# Shaping a minibinder against a Spiroplasma PadR regulator

The target is a PadR family transcriptional regulator from Spiroplasma, or possibly one domain of it. The site is a largely helical surface bordered by strands and loops, where aromatic and aliphatic side chains lie among positively charged ones.

Target sequence: MDVQLKKGVIELVILKMLNKQDMYGYEINNQINTRLEINKSTVYAILQKLIINNYCEIFIGELSDGPIRKYYRLTEKGKAYLENLEGEWKKFMHKVQDLLKCDY

Starting binder, 74 residues: GKTLEEKLKALSEEFGDRFEDEEEVGDFEIGLEIARDFFEDDKEHYGEDSPEAEEDRRQIALAERAVEIARADQ

Modelled complex:
């Protein structure tokens, strides 16, 4: 798989995870790597890009009775970016499915 | 195994790729903050002497160097 396609898919995954819940760094990397074998530096780079572009932000928070942690969450701009990126992904997957099921 | 110099060159290549889009000191400082956050998390979950924490320390050192270079260049 092309490196740029792989990075784009992982970016989509991270955005979808953060849309479901705010997460801290360990959680993000751990959940990705239970299903995929992705270099931690790739996770760093994606998070850095998302923050630089104001799609994601860090905030200080705590769960009930848990330690204070730095969490990552989507901004409103990030939620809009996710919607567009997911739409592009769905269009691509639809085209691939059509090609694989082509009766020509 | 690779020599120490070869390992540093490999890390430098990965480091450069990591910060490719940064143009301002603040951008490099974001990279440093993320590396430090992961270090604290991984230290808690795996221990300070773990391979995970050691990787985070290397990334912190590279990010610190990037911030120094960016500050000197402005």
């Amino acid at each position: 798989m092309d490196v740029q396609l792989k990075k784009g898919v992982i970016e989509l995954v991270i955005l979808k995870m953060l849309n479901k819940q705010d997460m801290y760094g360990y959680e993000i990397n751990n959940q990705i790597n239970t299903r995929l074998e992705i270099n931690k530096s790739t996770v760093y780079a994606i998070l850095q890009k998302l923050i630089i572009n104001n799609y994601c932000e860090i905030f200080i928070g705590e769960l009930s009775d848990g330690p204070i942690r730095k969490y990552y969450r989507l901004t409103e701009k990030g939620k809009a970016y996710l919607e567009n990126l997911e739409g592009e992904w769905k269009k691509f997957m639809h085209k691939v499915q059509d090609l694989l099921k082509c009766d020509y | 195994g690779k020599t120490l110099e070869e390992k540093l060159k490999a890390l430098s290549e990965e480091f450069g790729d990591r910060f490719e889009d940064e143009e301002e000191v603040g951008d490099f400082e974001i990279g440093l903050e993320i590396a430090r956050d992961f270090f604290e998390d991984d230290k808690e979950h795996y221990g300070e002497d773990s391979p995970e924490a050691e990787e985070d320390r290397r990334q912190i050192a590279l990010a610190e160097r990037a911030v120094e270079i960016a500050r000197a260049d402005q």

The binder's second helix lies across the target's Tyr44, Leu47, Gln48 and Ile51, with the target's Lys40, Arg69 and Lys70 around the edge. Its third helix and the loop preceding the second also reach the site.

Nothing here is measured in a lab: the structures are predicted, and a model's interface score decides each outcome. Every design is built from, and compared with, the best one so far, called the incumbent. Substitutions always refer to the binder.

## The periphery of the interface

The first design carries Ile60Val, in the third helix, and its predicted affinity is higher than that of the start. Neither side chain makes steady contact with the target. The differences appear in the binder's loop, where Glu20 gains a salt bridge to the target's Lys7, Asp21 settles against Lys49, and Glu22 shifts its packing from Ile52 to Gln48. Any benefit of the smaller side chain is presumably indirect. This design becomes the incumbent.

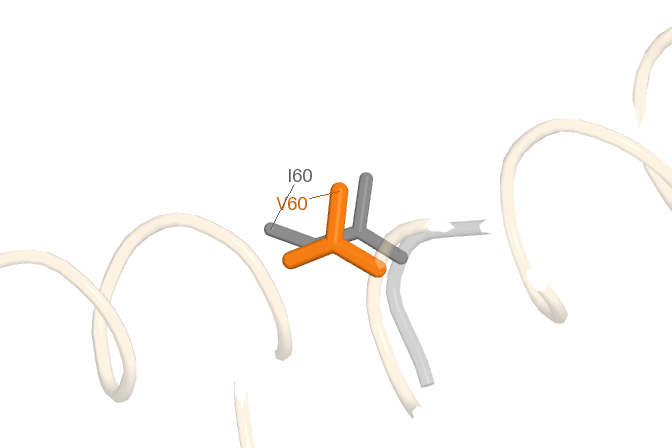
Ile60Val, with the old side chain in gray and the new one in orange; target residues, blue in these close-ups, are too distant to be drawn here. These views use one predicted model apiece and draw its polar contacts as dashes; a bond that most other predictions lack is treated as absent in the text.

With Glu33Phe, in the second helix, predicted affinity falls sharply. The glutamate rests against the target's Ile58 and forms a salt bridge with Lys70, whereas the phenylalanine design cannot be placed on the target with confidence. A ring might seem a good partner for isoleucine, but it cannot pair with the lysine's charge, which may be what matters here. Glu33 stays.

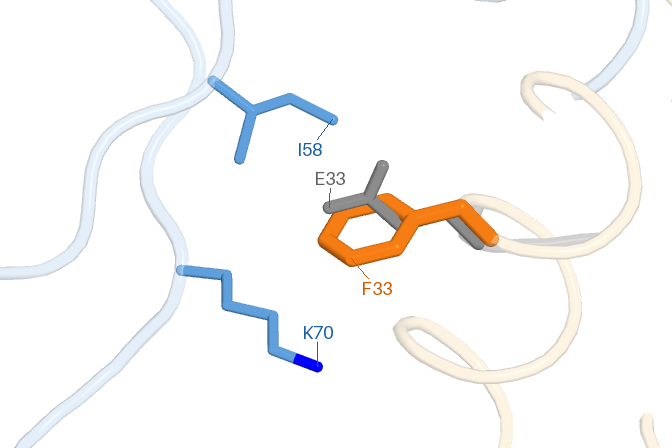
Glu33Phe beside the target's Ile58 and Lys70.

Asp21Glu, in the loop, is inferior by the score. The aspartate touches the target's Lys49, but the longer glutamate finds no lasting partner, and the binder shifts. Its Leu11 and Phe19 now meet the target's Phe92 and Lys49, respectively, and its Glu55 pairs with Lys40, while its Glu20 loses Lys7. Keeping the charge does not guarantee keeping the pose, and the incumbent stands.

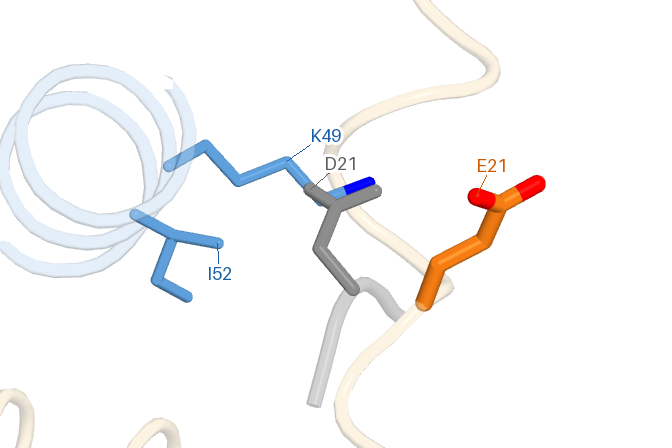
Asp21Glu with the target's Lys49 and Ile52.

## Along the second helix

Phe38Ile lowers predicted affinity. The phenylalanine sits among the target's Gly25, Lys40, Val43, Tyr44 and Leu47, and with isoleucine the model finds no reliable arrangement of the complex. Both residues are hydrophobic, but a shorter, branched side chain probably cannot cover the surface that a flat ring does. Phe38 is retained.

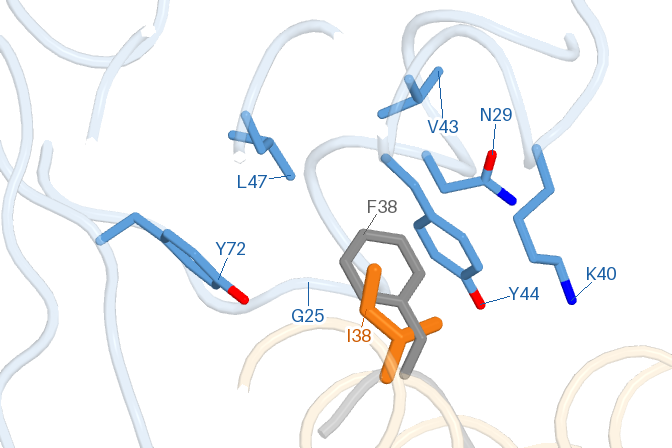
Phe38Ile among target residues including Gly25, Val43, Tyr44 and Leu47.

Asp27Tyr gives a design that is far inferior by the score. Near the start of the helix, the aspartate lies against the target's Ile52 and makes a backbone hydrogen bond with Gln48. With tyrosine, the binder's placement becomes uncertain. The ring may be too bulky for this close approach, although there are no trustworthy new contacts to confirm that. The substitution is dropped.

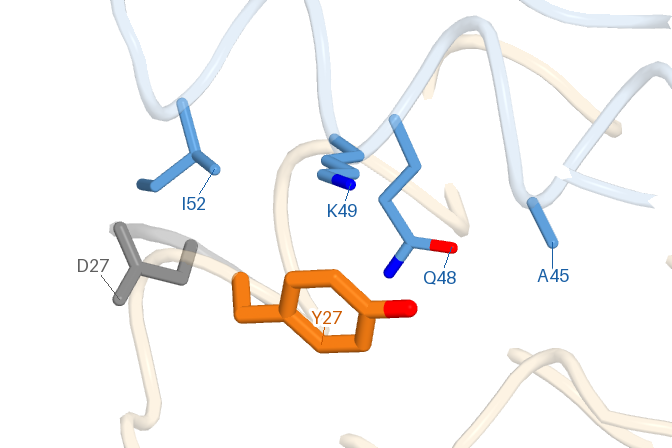
Asp27Tyr near the target's Ala45, Gln48, Lys49 and Ile52.

Predicted affinity is about unchanged by Asp41Tyr. The aspartate touches the target's Tyr24 and Tyr26, hydrogen-bonds to the backbone of Gly25 and Tyr26, and pairs with Arg69. Tyrosine keeps only the packing against Tyr26, and the binder's His45 and Tyr46 lose their contacts too. New contacts from the binder's Glu33 to Lys70 and Glu55 to Lys40 may compensate. A well-connected residue can thus be replaceable, but without a gain the incumbent keeps Asp41.

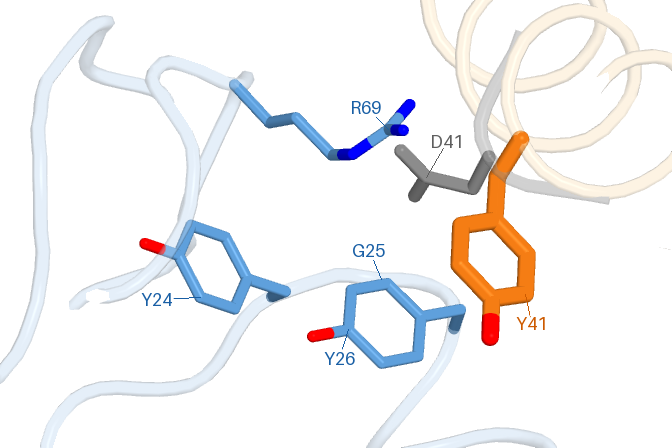
Asp41Tyr with the target's Tyr24, Gly25, Tyr26 and Arg69.

## The binder's loop and the charged rim

Glu20Arg reverses a charge in the loop, and predicted affinity drops. The salt bridge to the target's Lys7 gives way to a glancing contact with Gln4, and the neighboring Asp21 leaves the target's Lys49. An arginine is plausibly unwelcome near a lysine. Glu20 remains.

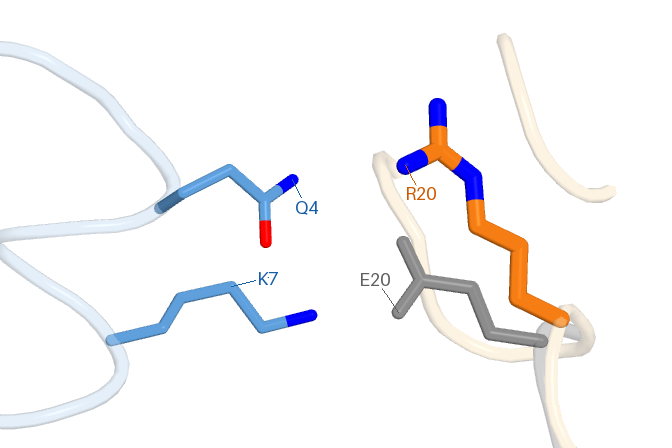
Glu20Arg near the target's Gln4 and Lys7.

The design combining Asp42Ser and Glu44Ala, late in the second helix, is inferior by the score. The two acids form salt bridges with the target's Lys40 and Arg69, respectively. Serine only brushes Lys40, and alanine has no steady contact. The binder's Arg18 and the backbone of its Gly31 gain hydrogen bonds to the target's Tyr44, while packing is lost at three other binder positions. Removing the charge pairs is a likely cause, but the cost cannot be divided between the substitutions. Neither is kept.

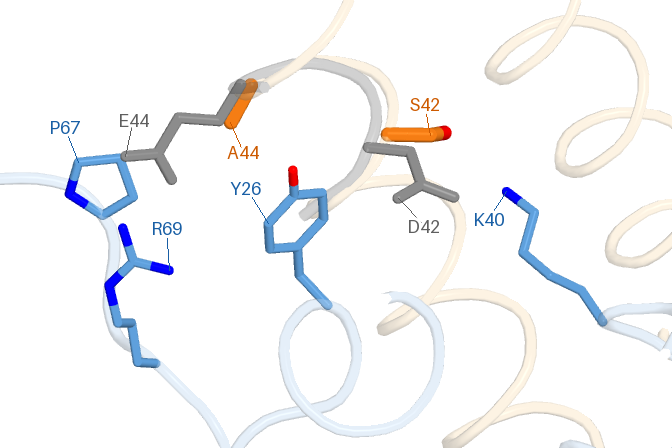
Asp42Ser and Glu44Ala with the target's Tyr26, Lys40, Pro67 and Arg69.

Glu22Leu together with Asp41Glu leaves the score essentially level. In the loop, leucine gives up the hydrogen bond to the target's Gln48 and only grazes Gln48 and Ile52. At position 41, glutamate retains just the packing against the target's Tyr24. The binder's Glu20 and Asp21 also lose their lysine partners. The contacts do not explain why so much loss costs so little, though the result agrees with the earlier tolerance at position 41. The incumbent is unchanged.

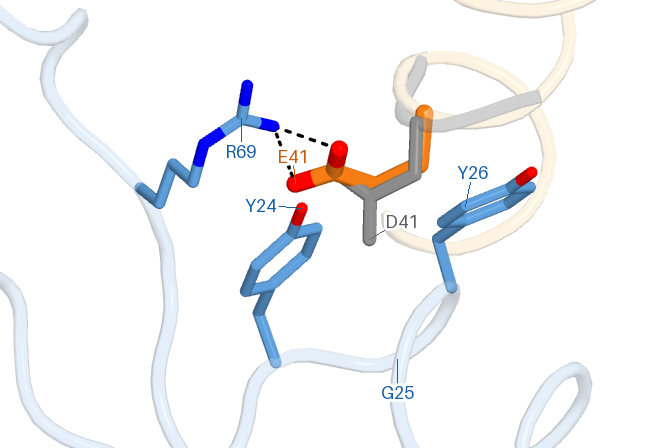
Asp41Glu with the target's Tyr24, Gly25, Tyr26 and Arg69.

## The middle of the second helix

Asp37Gln brings a fall in predicted affinity. The aspartate lies against the target's Lys70 and hydrogen-bonds to Tyr72. Glutamine keeps the first contact but not the second, and the binder's Ile30 slips off the target's Gln48. The longer side chain may disturb how the helix sits, so the missing hydrogen bond need not be the cause. The design is set aside.

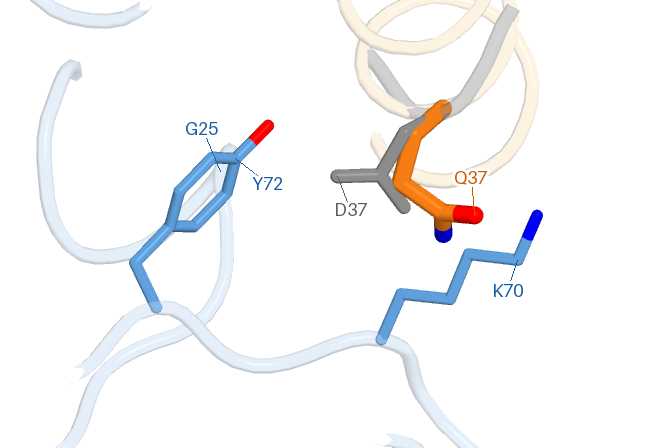
Asp37Gln beside the target's Gly25, Lys70 and Tyr72.

Predicted affinity is lower with Ile34Val. Isoleucine reaches the target's Tyr44, Leu47, Gln48 and Ile51, while valine, one carbon smaller, reaches only Tyr44. In the binder's loop, Glu20 also loses its salt bridge and Glu22 its packing. This central hydrophobic patch appears to need the full reach of isoleucine, so Ile34 stays.

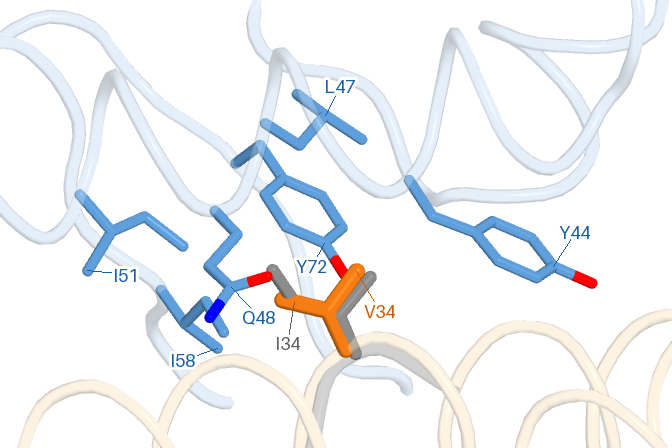
Ile34Val among target residues including Tyr44, Leu47, Gln48 and Ile51.

With Ala35Arg, predicted affinity rises. Alanine has no steady contact, whereas arginine lies against the target's Tyr44 and hydrogen-bonds to Gln48. Its long stem and flat, charged tip suit an aromatic neighbor, and it likely helps by extending the interface without displacing other contacts. This design is the new incumbent.

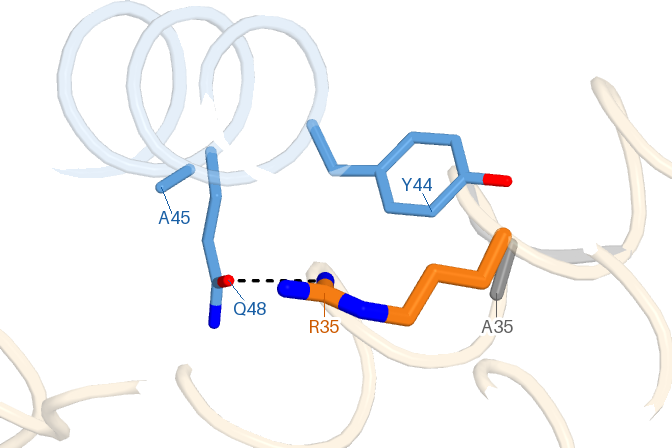
Ala35Arg with the target's Tyr44, Ala45 and Gln48.

## The loop and the flanks of the helices

Asp17Asn, in the loop, makes predicted affinity much lower. Although Asp17 pairs with the target's Lys7 in the starting design, it has no steady contact in the incumbent. Asparagine just skims the target's Gln4, and the binder's Glu22 loses its hydrogen bond to Gln48. These small changes do not account for so large a drop; longer-range electrostatics or the loop's shape could be involved. Asp17 is retained.

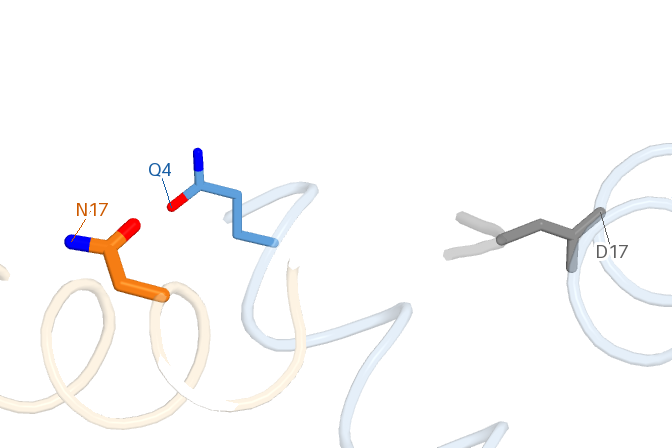
Asp17Asn near the target's Gln4, with the old binder laid onto the new pose.

Gly26Ala in the second helix, paired with Asp56Glu in the third, is superior by the score. Position 26 has no steady target contact either way, though alanine generally stabilizes a helix better than glycine. At position 56, glutamate keeps the salt bridge to the target's Lys40 but gives up the packing against it and a hydrogen bond to Tyr44. The binder's Phe38 trades the target's Val43 for Asn29, and its Arg35 and Asp41 lose hydrogen bonds to Gln48 and Gly25, respectively. The contacts offer no clear reason for the gain, and neither substitution can be credited alone. Both enter the incumbent.

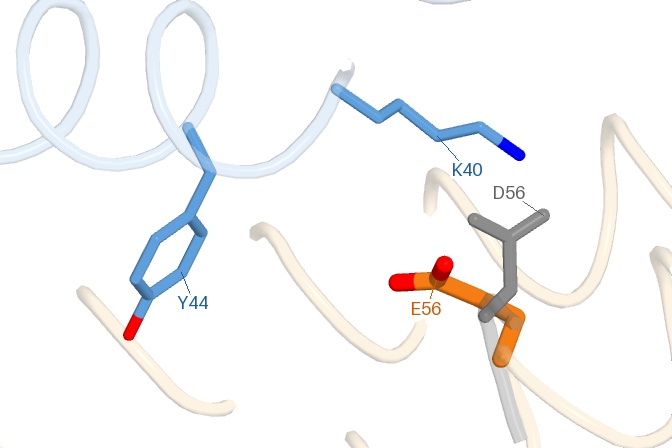
Asp56Glu with the target's Lys40 and Tyr44.

Asp42Ile with Glu44His sends predicted affinity steeply down. The acids that pair with the target's Lys40 and Arg69 are both removed, and the model no longer settles on a dependable complex. As with serine and alanine, the replacements lack negative charge, which suggests that at least one of the salt bridges matters. Both acids stay.

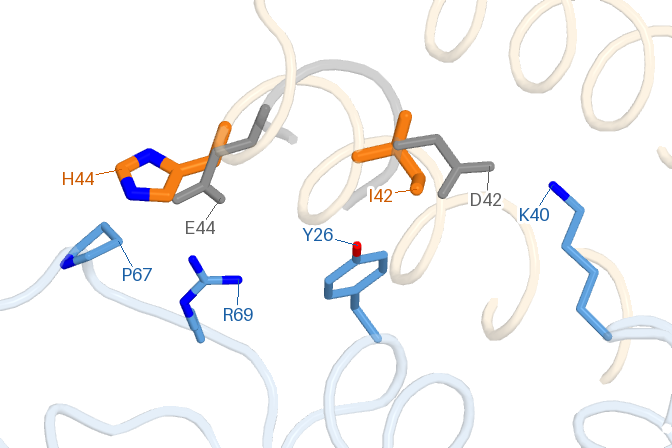
Asp42Ile and Glu44His with the target's Tyr26, Lys40, Pro67 and Arg69.

Asp37Gly raises predicted affinity. Glycine loses the hydrogen bond to the target's Tyr72 and hardly meets Lys70, but the binder's Glu33 gains packing and a backbone hydrogen bond with that lysine. The binder's Asp41 also recovers its bond to the Gly25 backbone, while Asp21 and Phe38 lose contact with the target's Lys49 and Lys40, respectively. Since glutamine and glycine both remove the charge and the Tyr72 bond, size may explain their opposite outcomes: less bulk could let the helix settle closer. The design becomes the incumbent.

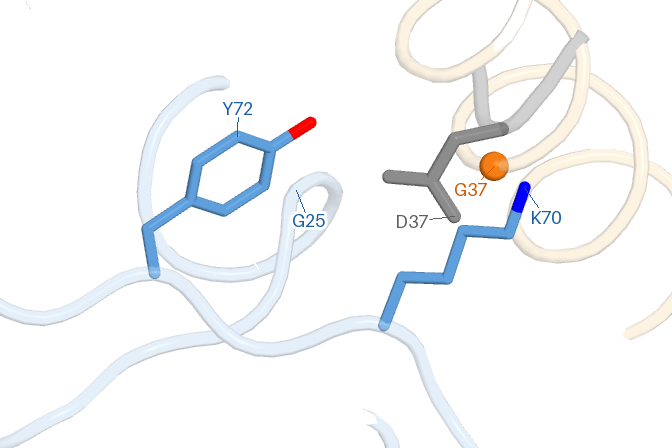
Asp37Gly beside the target's Gly25, Lys70 and Tyr72.

## What this target wants from a binder

The best design carries Gly26Ala, Arg in place of Ala35, Asp37Gly, Asp56Glu and Ile60Val. It is far superior to the start by the score, and its interface is predicted with confidence.

Final sequence: GKTLEEKLKALSEEFGDRFEDEEEVADFEIGLEIRRGFFEDDKEHYGEDSPEAEEERRQVALAERAVEIARADQ

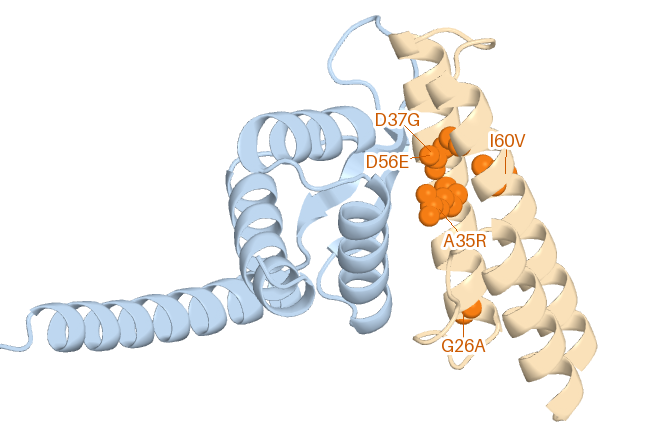
The final complex, with the target in pale blue, the binder in pale orange and the side chains that differ from the start as orange spheres.

The predictions favor a helix with a well-filled hydrophobic center. The binder's Ile30 and Ile34 cover the target's Gln48 and Ile51, its Ile34 and Phe38 cover Tyr44 and Leu47, and its Arg35 adds packing against Tyr44. Position 34 appears to need isoleucine's reach and position 38 a broad ring, while position 37 does best with no side chain.

Around that center, the predictions favor acids facing the target's positive charges: Glu33 toward Lys70, Asp42 and Glu56 toward Lys40, and Glu44 toward Arg69. They also favor keeping Asp17, Glu20 and Asp21 in the binder's loop, even though none is a steady contact in the final complex. Position 41 tolerates change despite its many contacts.

The changes to avoid, by these predictions, are the smaller hydrophobic residues tried at 34 and 38, aromatic rings at 27 or 33, glutamine at 37, loss of the negative charge at 17 or 20, and removal of the acids at 42 and 44 together.